The target is a viral C-type lysozyme inhibitor domain-containing protein: MKYLLIIATLFSTQAMATDMVCSADGFQTVFKVDGNTLIDTNEHVVAEEISTGKFMAQDQFGEVVYTIHGNKIVMQFSGVIKEYNCK

The starting antibody Fv, numbered sequentially along each chain (H: marks heavy, L: light, and target residues have no prefix): VH: DVQLVESGGGLVQPGGSRKLSCAASGFTFSDYAMHWVRQAPEMGLEWVAYISQSGLQIYYGDTVKGRFTISRDNPKNTLFLQMTSLRSEDTAMYYCARMRLGFFRDSSSGEYWGQGTSVTVSS VL: NIMLTQSPSSLAVSAGERVTMSCKSTQSLLGGRRSRIYLAWYQQKPGQSPKLLIYWASTRASGVPDRFTGSGSGTDFTLTINSVQPEDLAVYYCHQSVKGLTFGGGTKLEIK

A model of the two together, with the target as the first chain:
Amino acid sequence: MKYLLIIATLFSTQAMATDMVCSADGFQTVFKVDGNTLIDTNEHVVAEEISTGKFMAQDQFGEVVYTIHGNKIVMQFSGVIKEYNCK
Amino acid sequence: DVQLVESGGGLVQPGGSRKLSCAASGFTFSDYAMHWVRQAPEMGLEWVAYISQSGLQIYYGDTVKGRFTISRDNPKNTLFLQMTSLRSEDTAMYYCARMRLGFFRDSSSGEYWGQGTSVTVSS
Amino acid sequence: NIMLTQSPSSLAVSAGERVTMSCKSTQSLLGGRRSRIYLAWYQQKPGQSPKLLIYWASTRASGVPDRFTGSGSGTDFTLTINSVQPEDLAVYYCHQSVKGLTFGGGTKLEIK
Repeated sequence: MKYLLIIATLFSTQAMATDMVCSADGFQTVFKVDGNTLIDTNEHVVAEEISTGKFMAQDQFGEVVYTIHGNKIVMQFSGVIKEYNCK
Repeated sequence: DVQLVESGGGLVQPGGSRKLSCAASGFTFSDYAMHWVRQAPEMGLEWVAYISQSGLQIYYGDTVKGRFTISRDNPKNTLFLQMTSLRSEDTAMYYCARMRLGFFRDSSSGEYWGQGTSVTVSS
Repeated sequence: NIMLTQSPSSLAVSAGERVTMSCKSTQSLLGGRRSRIYLAWYQQKPGQSPKLLIYWASTRASGVPDRFTGSGSGTDFTLTINSVQPEDLAVYYCHQSVKGLTFGGGTKLEIK
């Protein structure tokens, strides 16, 4: 139980809320990433984290998966991949 | 007042193509997912296609997948259905609709349908 | 795929009578983050487009008269019209939005 481990645990236990301004195919949205939740604020999609940086939502059409890769968000649905570029 | 007005129907030969339009007014079109639903003469309702607010998420009914393309022009408040390889069983009234969706896409906003445009596929 | 079976296919009643009609699904329609029942009822009057009557199995849409009552859960659902009016002449469709989007075959209501 070192002070460094306690400090690192305190900083790593709460994901910080971030707004990511992203675009794909000329469409712009804001993703709100807050703890274990990713929200596409324009599509009204609420996805829960299933692994680090990977968020899933389930609806009547199946799963929508969002994966954060640096300044990109990769969206997968129904066998299709769309890529957002984020600022 | 919310209005949805379909156009572009008519008579077409089997194997032909047709593009339907739906003009939207009275609401912020880009805030809503949109649908096409059809009804064959003297028959029930069949969901045809869905397009998300951005146009990035698109789903088709099994009977039209691969032949129909849904699209939208948000600056022009217009929804489209491009139909190709038309068959006699595609003969129907085609409605555009702002439907109430389930799950996370659910909304307290009302549901609205256009009056429909008729497509007849006949030789 | 979820199939919806409506019964009866048609019926005729006198104005003022009580009507019930059934919708049965092949799977539970419970779903979503809020554990709601994604069963809706639509009314289609002759020559008109469909109109949403009931959503979440039992919630009336805005402007729908309280004589229309939706009930049921799981896979068995009922639309009830208390004291049917002449303007209720229509085909009634159930609809599910849990897995894909599907409509029942409809129940045609006629007024004698």

Every structure and binding outcome here is predicted by computer, not measured.

## Round 1: H:F103V and L:R33V

H:Phe103 rests against the target's Gln58, Asp59 and Gln60, while L:Arg33 forms a salt bridge with Glu48. What if both become valine?

The modelled interaction gets weaker, so the starting design remains the incumbent, the base for further swaps. The pose shifts, both valines only graze the target, and H:Phe104 loses Val45, Ala57 and Gln58. Lost reach and charge probably both matter.

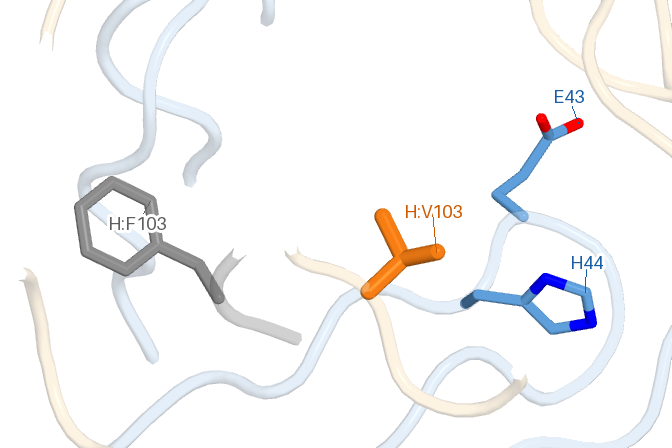
H:F103V near Glu43 and His44, with the old binder laid onto the new pose (old side chain gray, new orange, target blue). Here and below, any dashes link polar atoms that lie close in one sampled model; the discussion ignores those that don't recur across predictions.

## Round 2: H:L56I and L:K99R

H:Leu56 lies against Asp25 and Tyr84, and L:Lys99 brushes Gln60. How do two conservative swaps fare?

Their predicted effect is negative. H:Ile56 meets Phe27 and Met75 instead, while L:Arg99 stays peripheral, suggesting that leucine's shape matters.

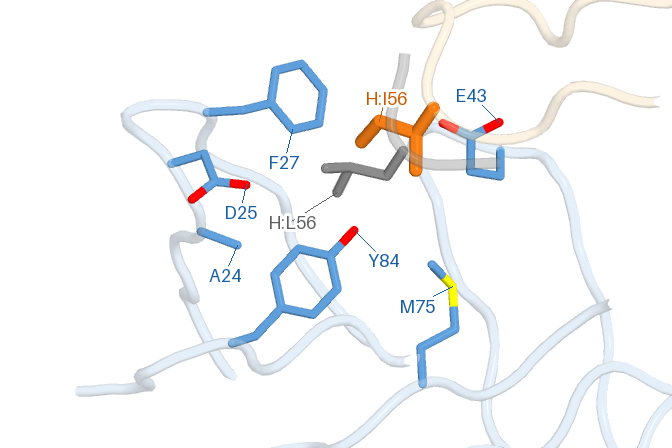
H:L56I among Asp25, Phe27, Met75 and Tyr84.

## Round 3: H:Q53R and H:S54W

In CDR-H2, H:Gln53 touches Glu43, while H:Ser54 hydrogen-bonds to it and contacts Phe27. What do larger side chains do here?

The variant is far less likely to bind, by the model. No reliable pose emerges, perhaps because tryptophan cannot fit serine's space.

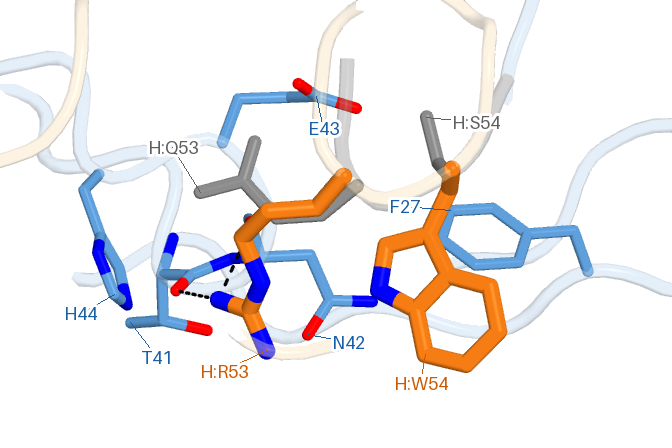
H:Q53R and H:S54W near Phe27 and Glu43.

## Round 4: H:L101T and L:R33K

H:Leu101 skims Gln60, and L:Arg33 pairs with Glu48. What follows from threonine and lysine?

The predicted effect is neutral, and the incumbent stays. H:Thr101 remains marginal and L:Lys33 keeps the salt bridge, so either positive side chain seems to serve.

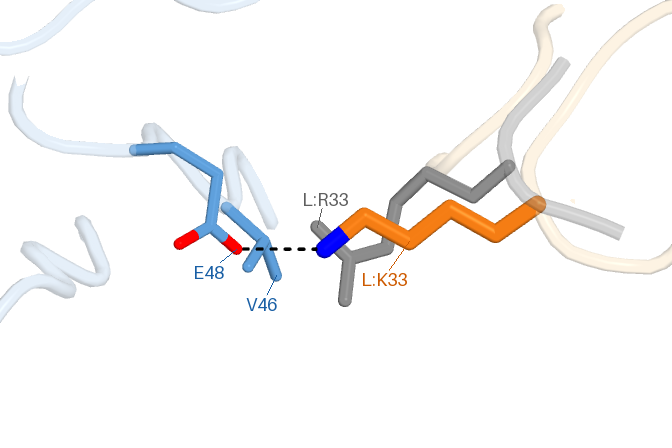
L:R33K beside Val46 and Glu48.

## Round 5: H:S52P and H:S54P

H:Ser52 and H:Ser54 both hydrogen-bond to Glu43. How does the loop respond to two prolines?

The modelled interaction gets much weaker, with no dependable pose. Proline lacks both a hydroxyl and a backbone NH, and may also distort the loop.

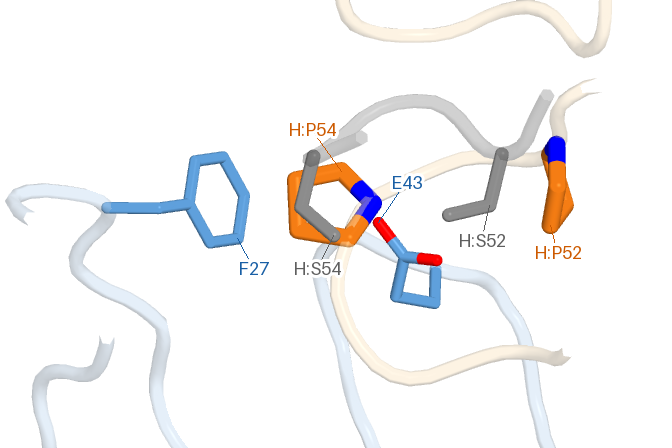
H:S52P and H:S54P near Phe27 and Glu43, laid onto the earlier pose.

## Round 6: H:Y59R and H:L101F

H:Tyr59 sits against Phe61, Phe77 and Ser78, whereas H:Leu101 hardly reaches Gln60. What if the first loses a ring and the second gains one?

The predicted effect is strongly negative, and the antibody cannot be placed with confidence. Arginine may suit this aromatic patch poorly, though H:Phe101 could also interfere.

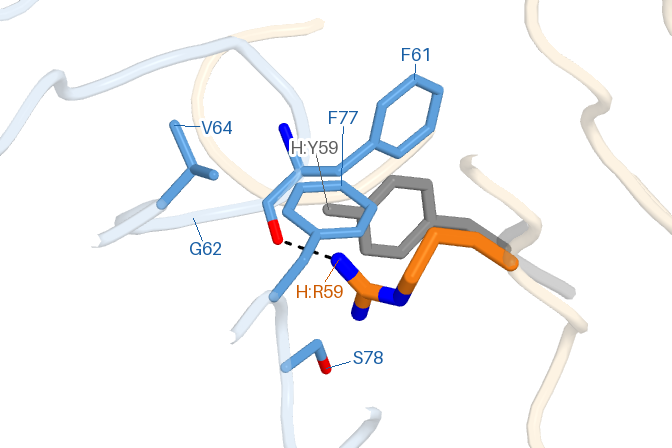
H:Y59R beside Phe61, Phe77 and Ser78.

## Round 7: H:S54A and L:G100L

H:Ser54 holds Glu43 through side chain and backbone, and L:Gly100 makes a backbone hydrogen bond with Gln60. What do nonpolar replacements bring?

By the model, this design is less likely to bind. Both backbone bonds survive and L:Leu100 reaches Phe61, but H:Ala54 loses the side-chain bond and the Phe27 contact. Nearby, H:Leu56 trades Asp25 and Tyr84 for Glu43. The missing hydroxyl plausibly helps position CDR-H2.

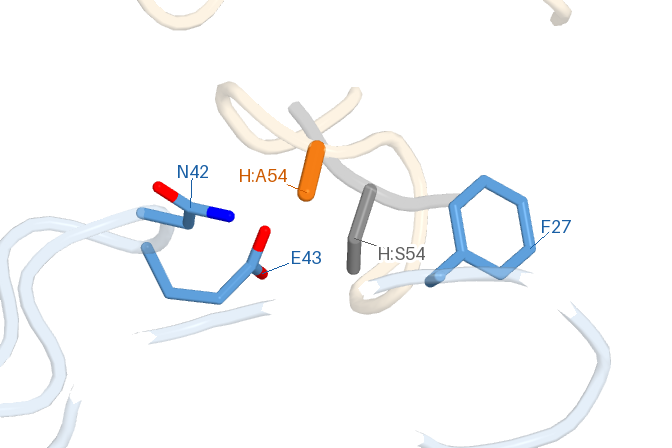
H:S54A near Phe27, Asn42 and Glu43.

## Round 8: H:Y50N and H:L56K

H:Tyr50 leans on Phe61, and H:Leu56 on Asp25 and Tyr84. How do more polar residues compare?

The modelled interaction becomes far weaker, leaving no trustworthy pose. Losing hydrophobic packing at two sites is a plausible cause.

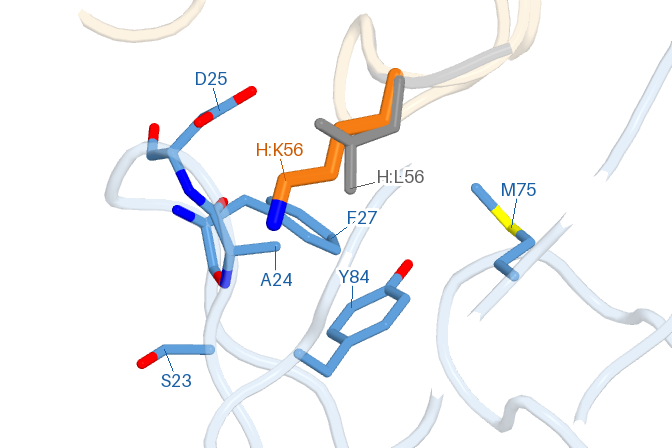
H:L56K near Asp25 and Tyr84, laid onto the earlier pose.

## Round 9: H:L56S and H:Q57Y

H:Leu56 contacts Asp25 and Tyr84, while H:Gln57 touches Met75 and Phe77 and hydrogen-bonds to Tyr66. What happens when bulk moves from one to the other?

The predicted effect is negative. H:Tyr57 keeps its partners and adds Glu43, Val45 and Val64, but H:Ser56 turns to bond with Glu43, and H:Ser54 loses Phe27. The added contacts may not repay the loss of leucine's packing.

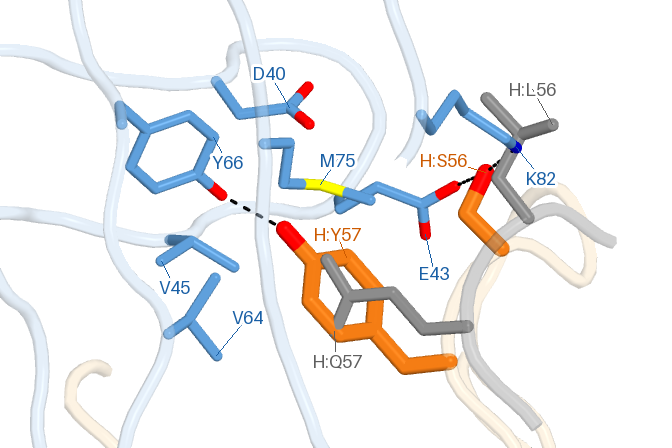
H:L56S and H:Q57Y with Glu43, Val64, Tyr66 and Met75.

## Round 10: H:S52D and H:I58R

H:Ser52 hydrogen-bonds to Glu43, and H:Ile58 grazes Phe77. What comes of giving each a charge?

Binding is much less likely, by the model, which finds no convincing pose. Repulsion between H:Asp52 and Glu43 is a reasonable suspect, although the arginine may contribute.

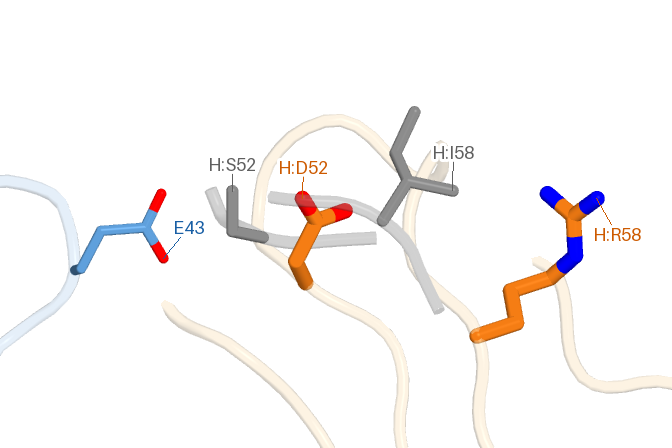
H:S52D and H:I58R with Glu43.

## Round 11: H:F103W and H:R105G

In CDR-H3, H:Phe103 covers Gln58 through Gln60, and H:Arg105 forms a salt bridge with Asp59. What if one grows and the other loses its side chain?

The modelled interaction weakens. H:Trp103 keeps the same partners, while H:Gly105 makes no lasting contact, pointing to the lost salt bridge or a looser loop.

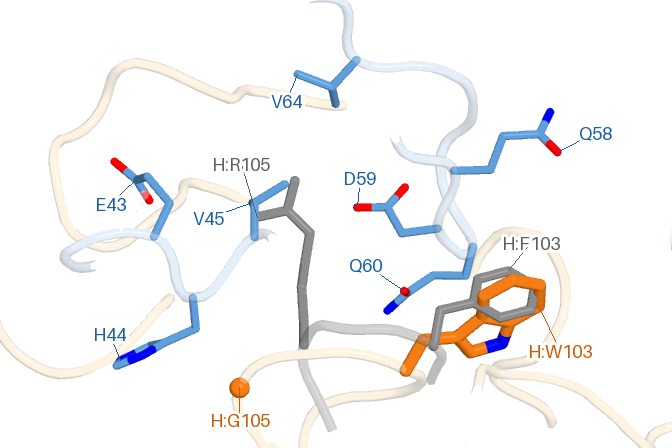
H:F103W and H:R105G near Gln58, Asp59 and Gln60.

## Round 12: L:S97T and L:G100F

In CDR-L3, L:Ser97 brushes Gln60 and L:Gly100 bonds to its backbone. Does added bulk matter?

The design is about as likely to bind, by the model, and neither swap is kept. L:Phe100 retains the bond and reaches Phe61, but H:Phe104 loses Val45, possibly offsetting the gain.

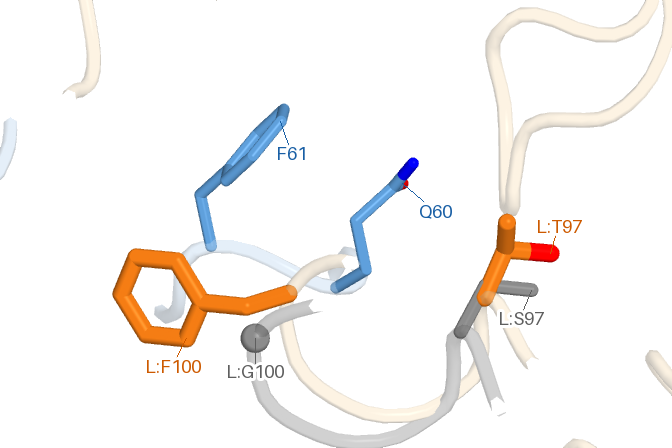
L:S97T and L:G100F beside Gln60 and Phe61.

## Round 13: H:G102Y and H:R105L

H:Gly102 lightly touches Gln60, and H:Arg105 pairs with Asp59. How does a more hydrophobic CDR-H3 fare?

The predicted effect is sharply negative, and the pose is uncertain. Leucine cannot form the salt bridge, and tyrosine may crowd or reshape the loop.

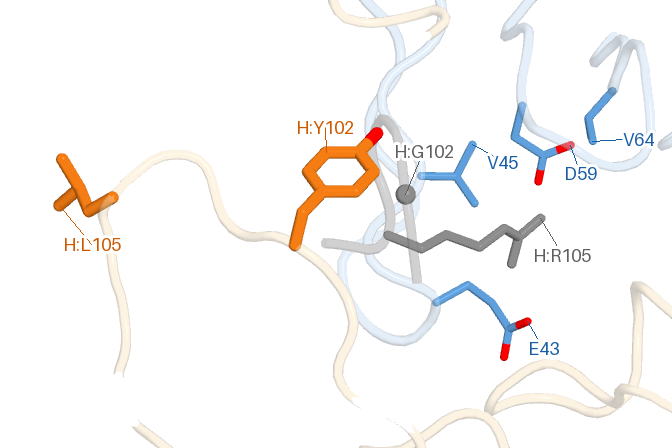
H:G102Y and H:R105L near Glu43 and Asp59, laid onto the earlier pose.

## Round 14: H:Y50F and H:F104M

H:Tyr50 contacts Phe61, while H:Phe104 spans Val45, Ala57, Gln58 and Asp59. What if the first sheds its hydroxyl and the second its ring?

The modelled interaction gets stronger, and this design becomes the incumbent. H:Phe50 keeps Phe61, H:Met104 rests only on Asp59, and H:Gln53 gains a backbone hydrogen bond to Glu43. The hydroxyl seems dispensable, but the contacts do not clearly explain the gain.

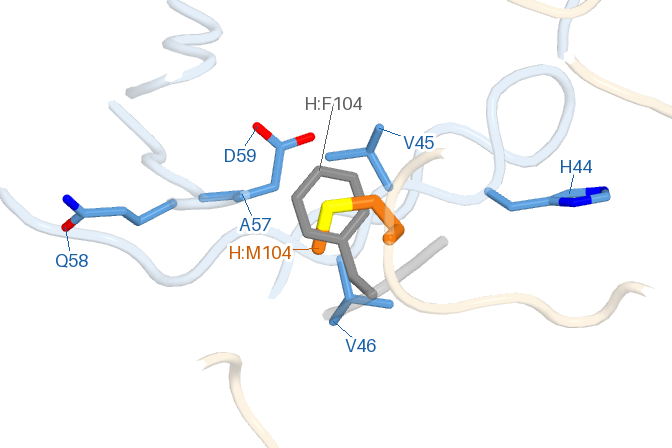
H:F104M near Val45, Ala57, Gln58 and Asp59.

## Round 15: H:Q57R and L:G100Y

H:Gln57 bonds to Tyr66 and lies on Met75 and Phe77, while L:Gly100 bonds to Gln60's backbone. What do arginine and tyrosine change?

Their predicted effect is positive, and both join the incumbent. H:Arg57 trades the Tyr66 bond for salt bridges with Glu43 and Asp59 while keeping its packing. L:Tyr100 retains the backbone bond and adds Phe61, and H:Gln53 loses its recent bond. Since a similar Phe61 contact brings no net gain in round 12, the salt bridges are the likelier cause, though neither swap is tested alone.

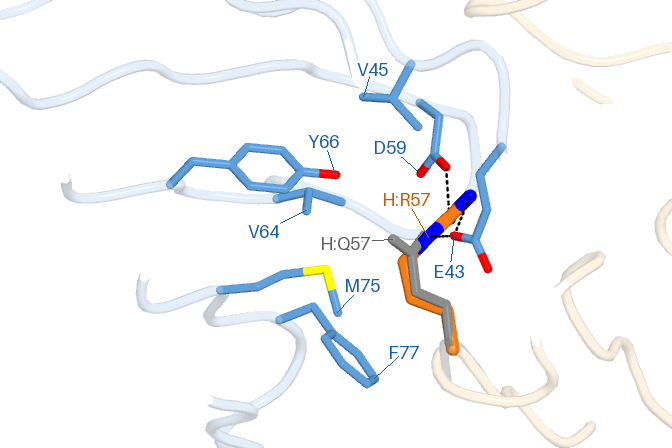
H:Q57R among Glu43, Asp59, Met75 and Phe77.

## Round 16: H:M104F and L:V98A

H:Met104 now touches Ala57 and Asp59, and L:Val98 skims Asp59 and Gln60. What happens when the ring returns and the valine shrinks?

The result is more likely to bind, by the model, and both swaps carry forward. H:Phe104 adds His44 and Val45, while L:Ala98 only brushes Gln60. Broader packing may explain this, hinting that round 14's gain does not come from methionine.

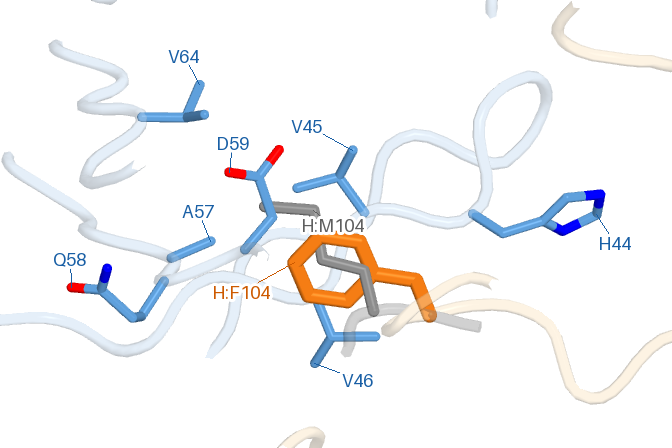
H:M104F near His44, Val45, Ala57 and Asp59.

## Round 17: H:G55R and H:Y59L

H:Gly55 grazes Glu43, and H:Tyr59 lies against Phe61 and Phe77. How do arginine and leucine compare?

The modelled interaction gets far weaker, so the incumbent stands. H:Leu59 keeps both partners and H:Arg55 makes only glancing contacts. Elsewhere, H:Phe103 gains Gln58, but H:Leu56 loses Asp25, H:Arg57 loses Val64 and H:Arg105 loses His44. The loop may need glycine's flexibility, tyrosine's ring or both.

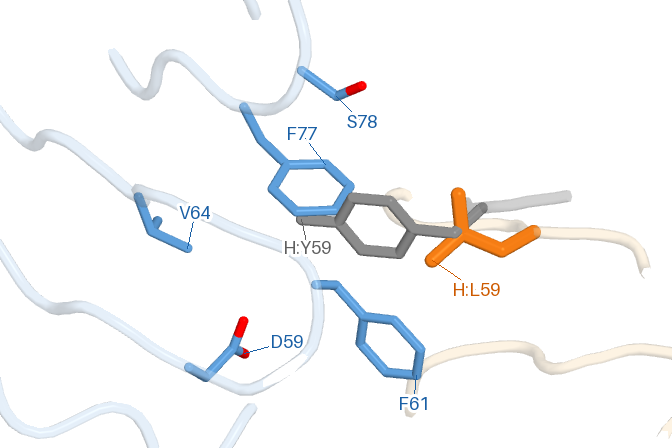
H:Y59L beside Phe61 and Phe77.

## Round 18: H:S30N and H:L56N

H:Ser30 in CDR-H1 has no consistent target contact, while H:Leu56 meets Asp25 and Tyr84. What does asparagine do at both sites?

The predicted effect is negative, and both swaps are dropped. H:Asn30 scarcely reaches Asn42, and H:Asn56 touches Phe27 and hydrogen-bonds to Tyr84. That bond appears a poor substitute for leucine's fit.

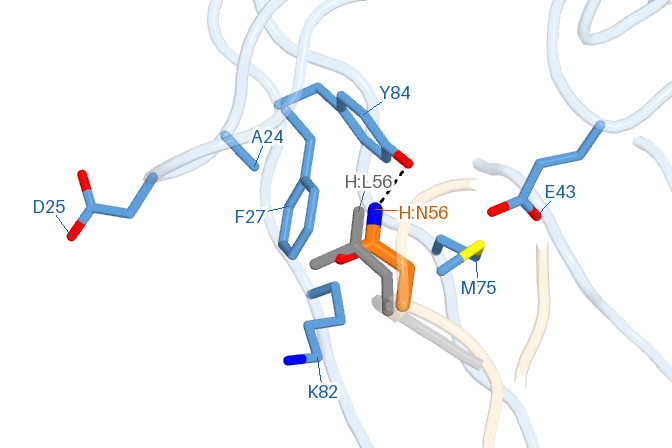
H:L56N among Asp25, Phe27 and Tyr84.

## What this target wants

The best design carries H:Y50F, H:Q57R, L:V98A and L:G100Y and is, by the model, far more likely to bind than the start: VH: DVQLVESGGGLVQPGGSRKLSCAASGFTFSDYAMHWVRQAPEMGLEWVAFISQSGLRIYYGDTVKGRFTISRDNPKNTLFLQMTSLRSEDTAMYYCARMRLGFFRDSSSGEYWGQGTSVTVSS VL: NIMLTQSPSSLAVSAGERVTMSCKSTQSLLGGRRSRIYLAWYQQKPGQSPKLLIYWASTRASGVPDRFTGSGSGTDFTLTINSVQPEDLAVYYCHQSAKYLTFGGGTKLEIK

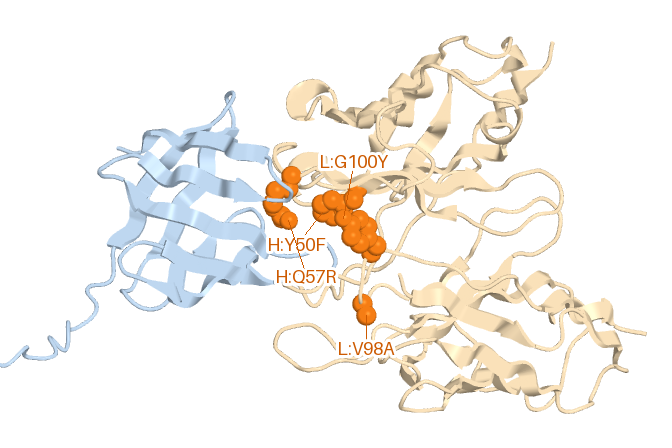
The final complex, with the target pale blue, the binder pale orange and side chains that differ from the start as orange spheres.

The predictions favor hydrogen-bond donors and positive charges facing the target's acidic residues. That means small hydroxyl side chains at H:52 and H:54 for Glu43, arginine at H:57 between Glu43 and Asp59, and arginine or lysine at L:33 for Glu48. They also favor keeping H:Arg105, although it ends up against His44 rather than paired with Asp59.

Around Phe61, the preferred surface is largely aromatic: framework H:Trp47, H:Phe50, H:Tyr59 and L:Tyr100, joined by L:Leu101. Rings at H:103 and H:104 cover the region around Asp59, and leucine at H:56 fits against Asp25 and Tyr84.

The predictions disfavor designs with proline at H:52 and H:54, an acid at H:52, bulk at H:54 or H:55, no ring at H:50 or H:59, or any tested replacement of H:Leu56. Because the swaps come in pairs, these single-position preferences remain inferences.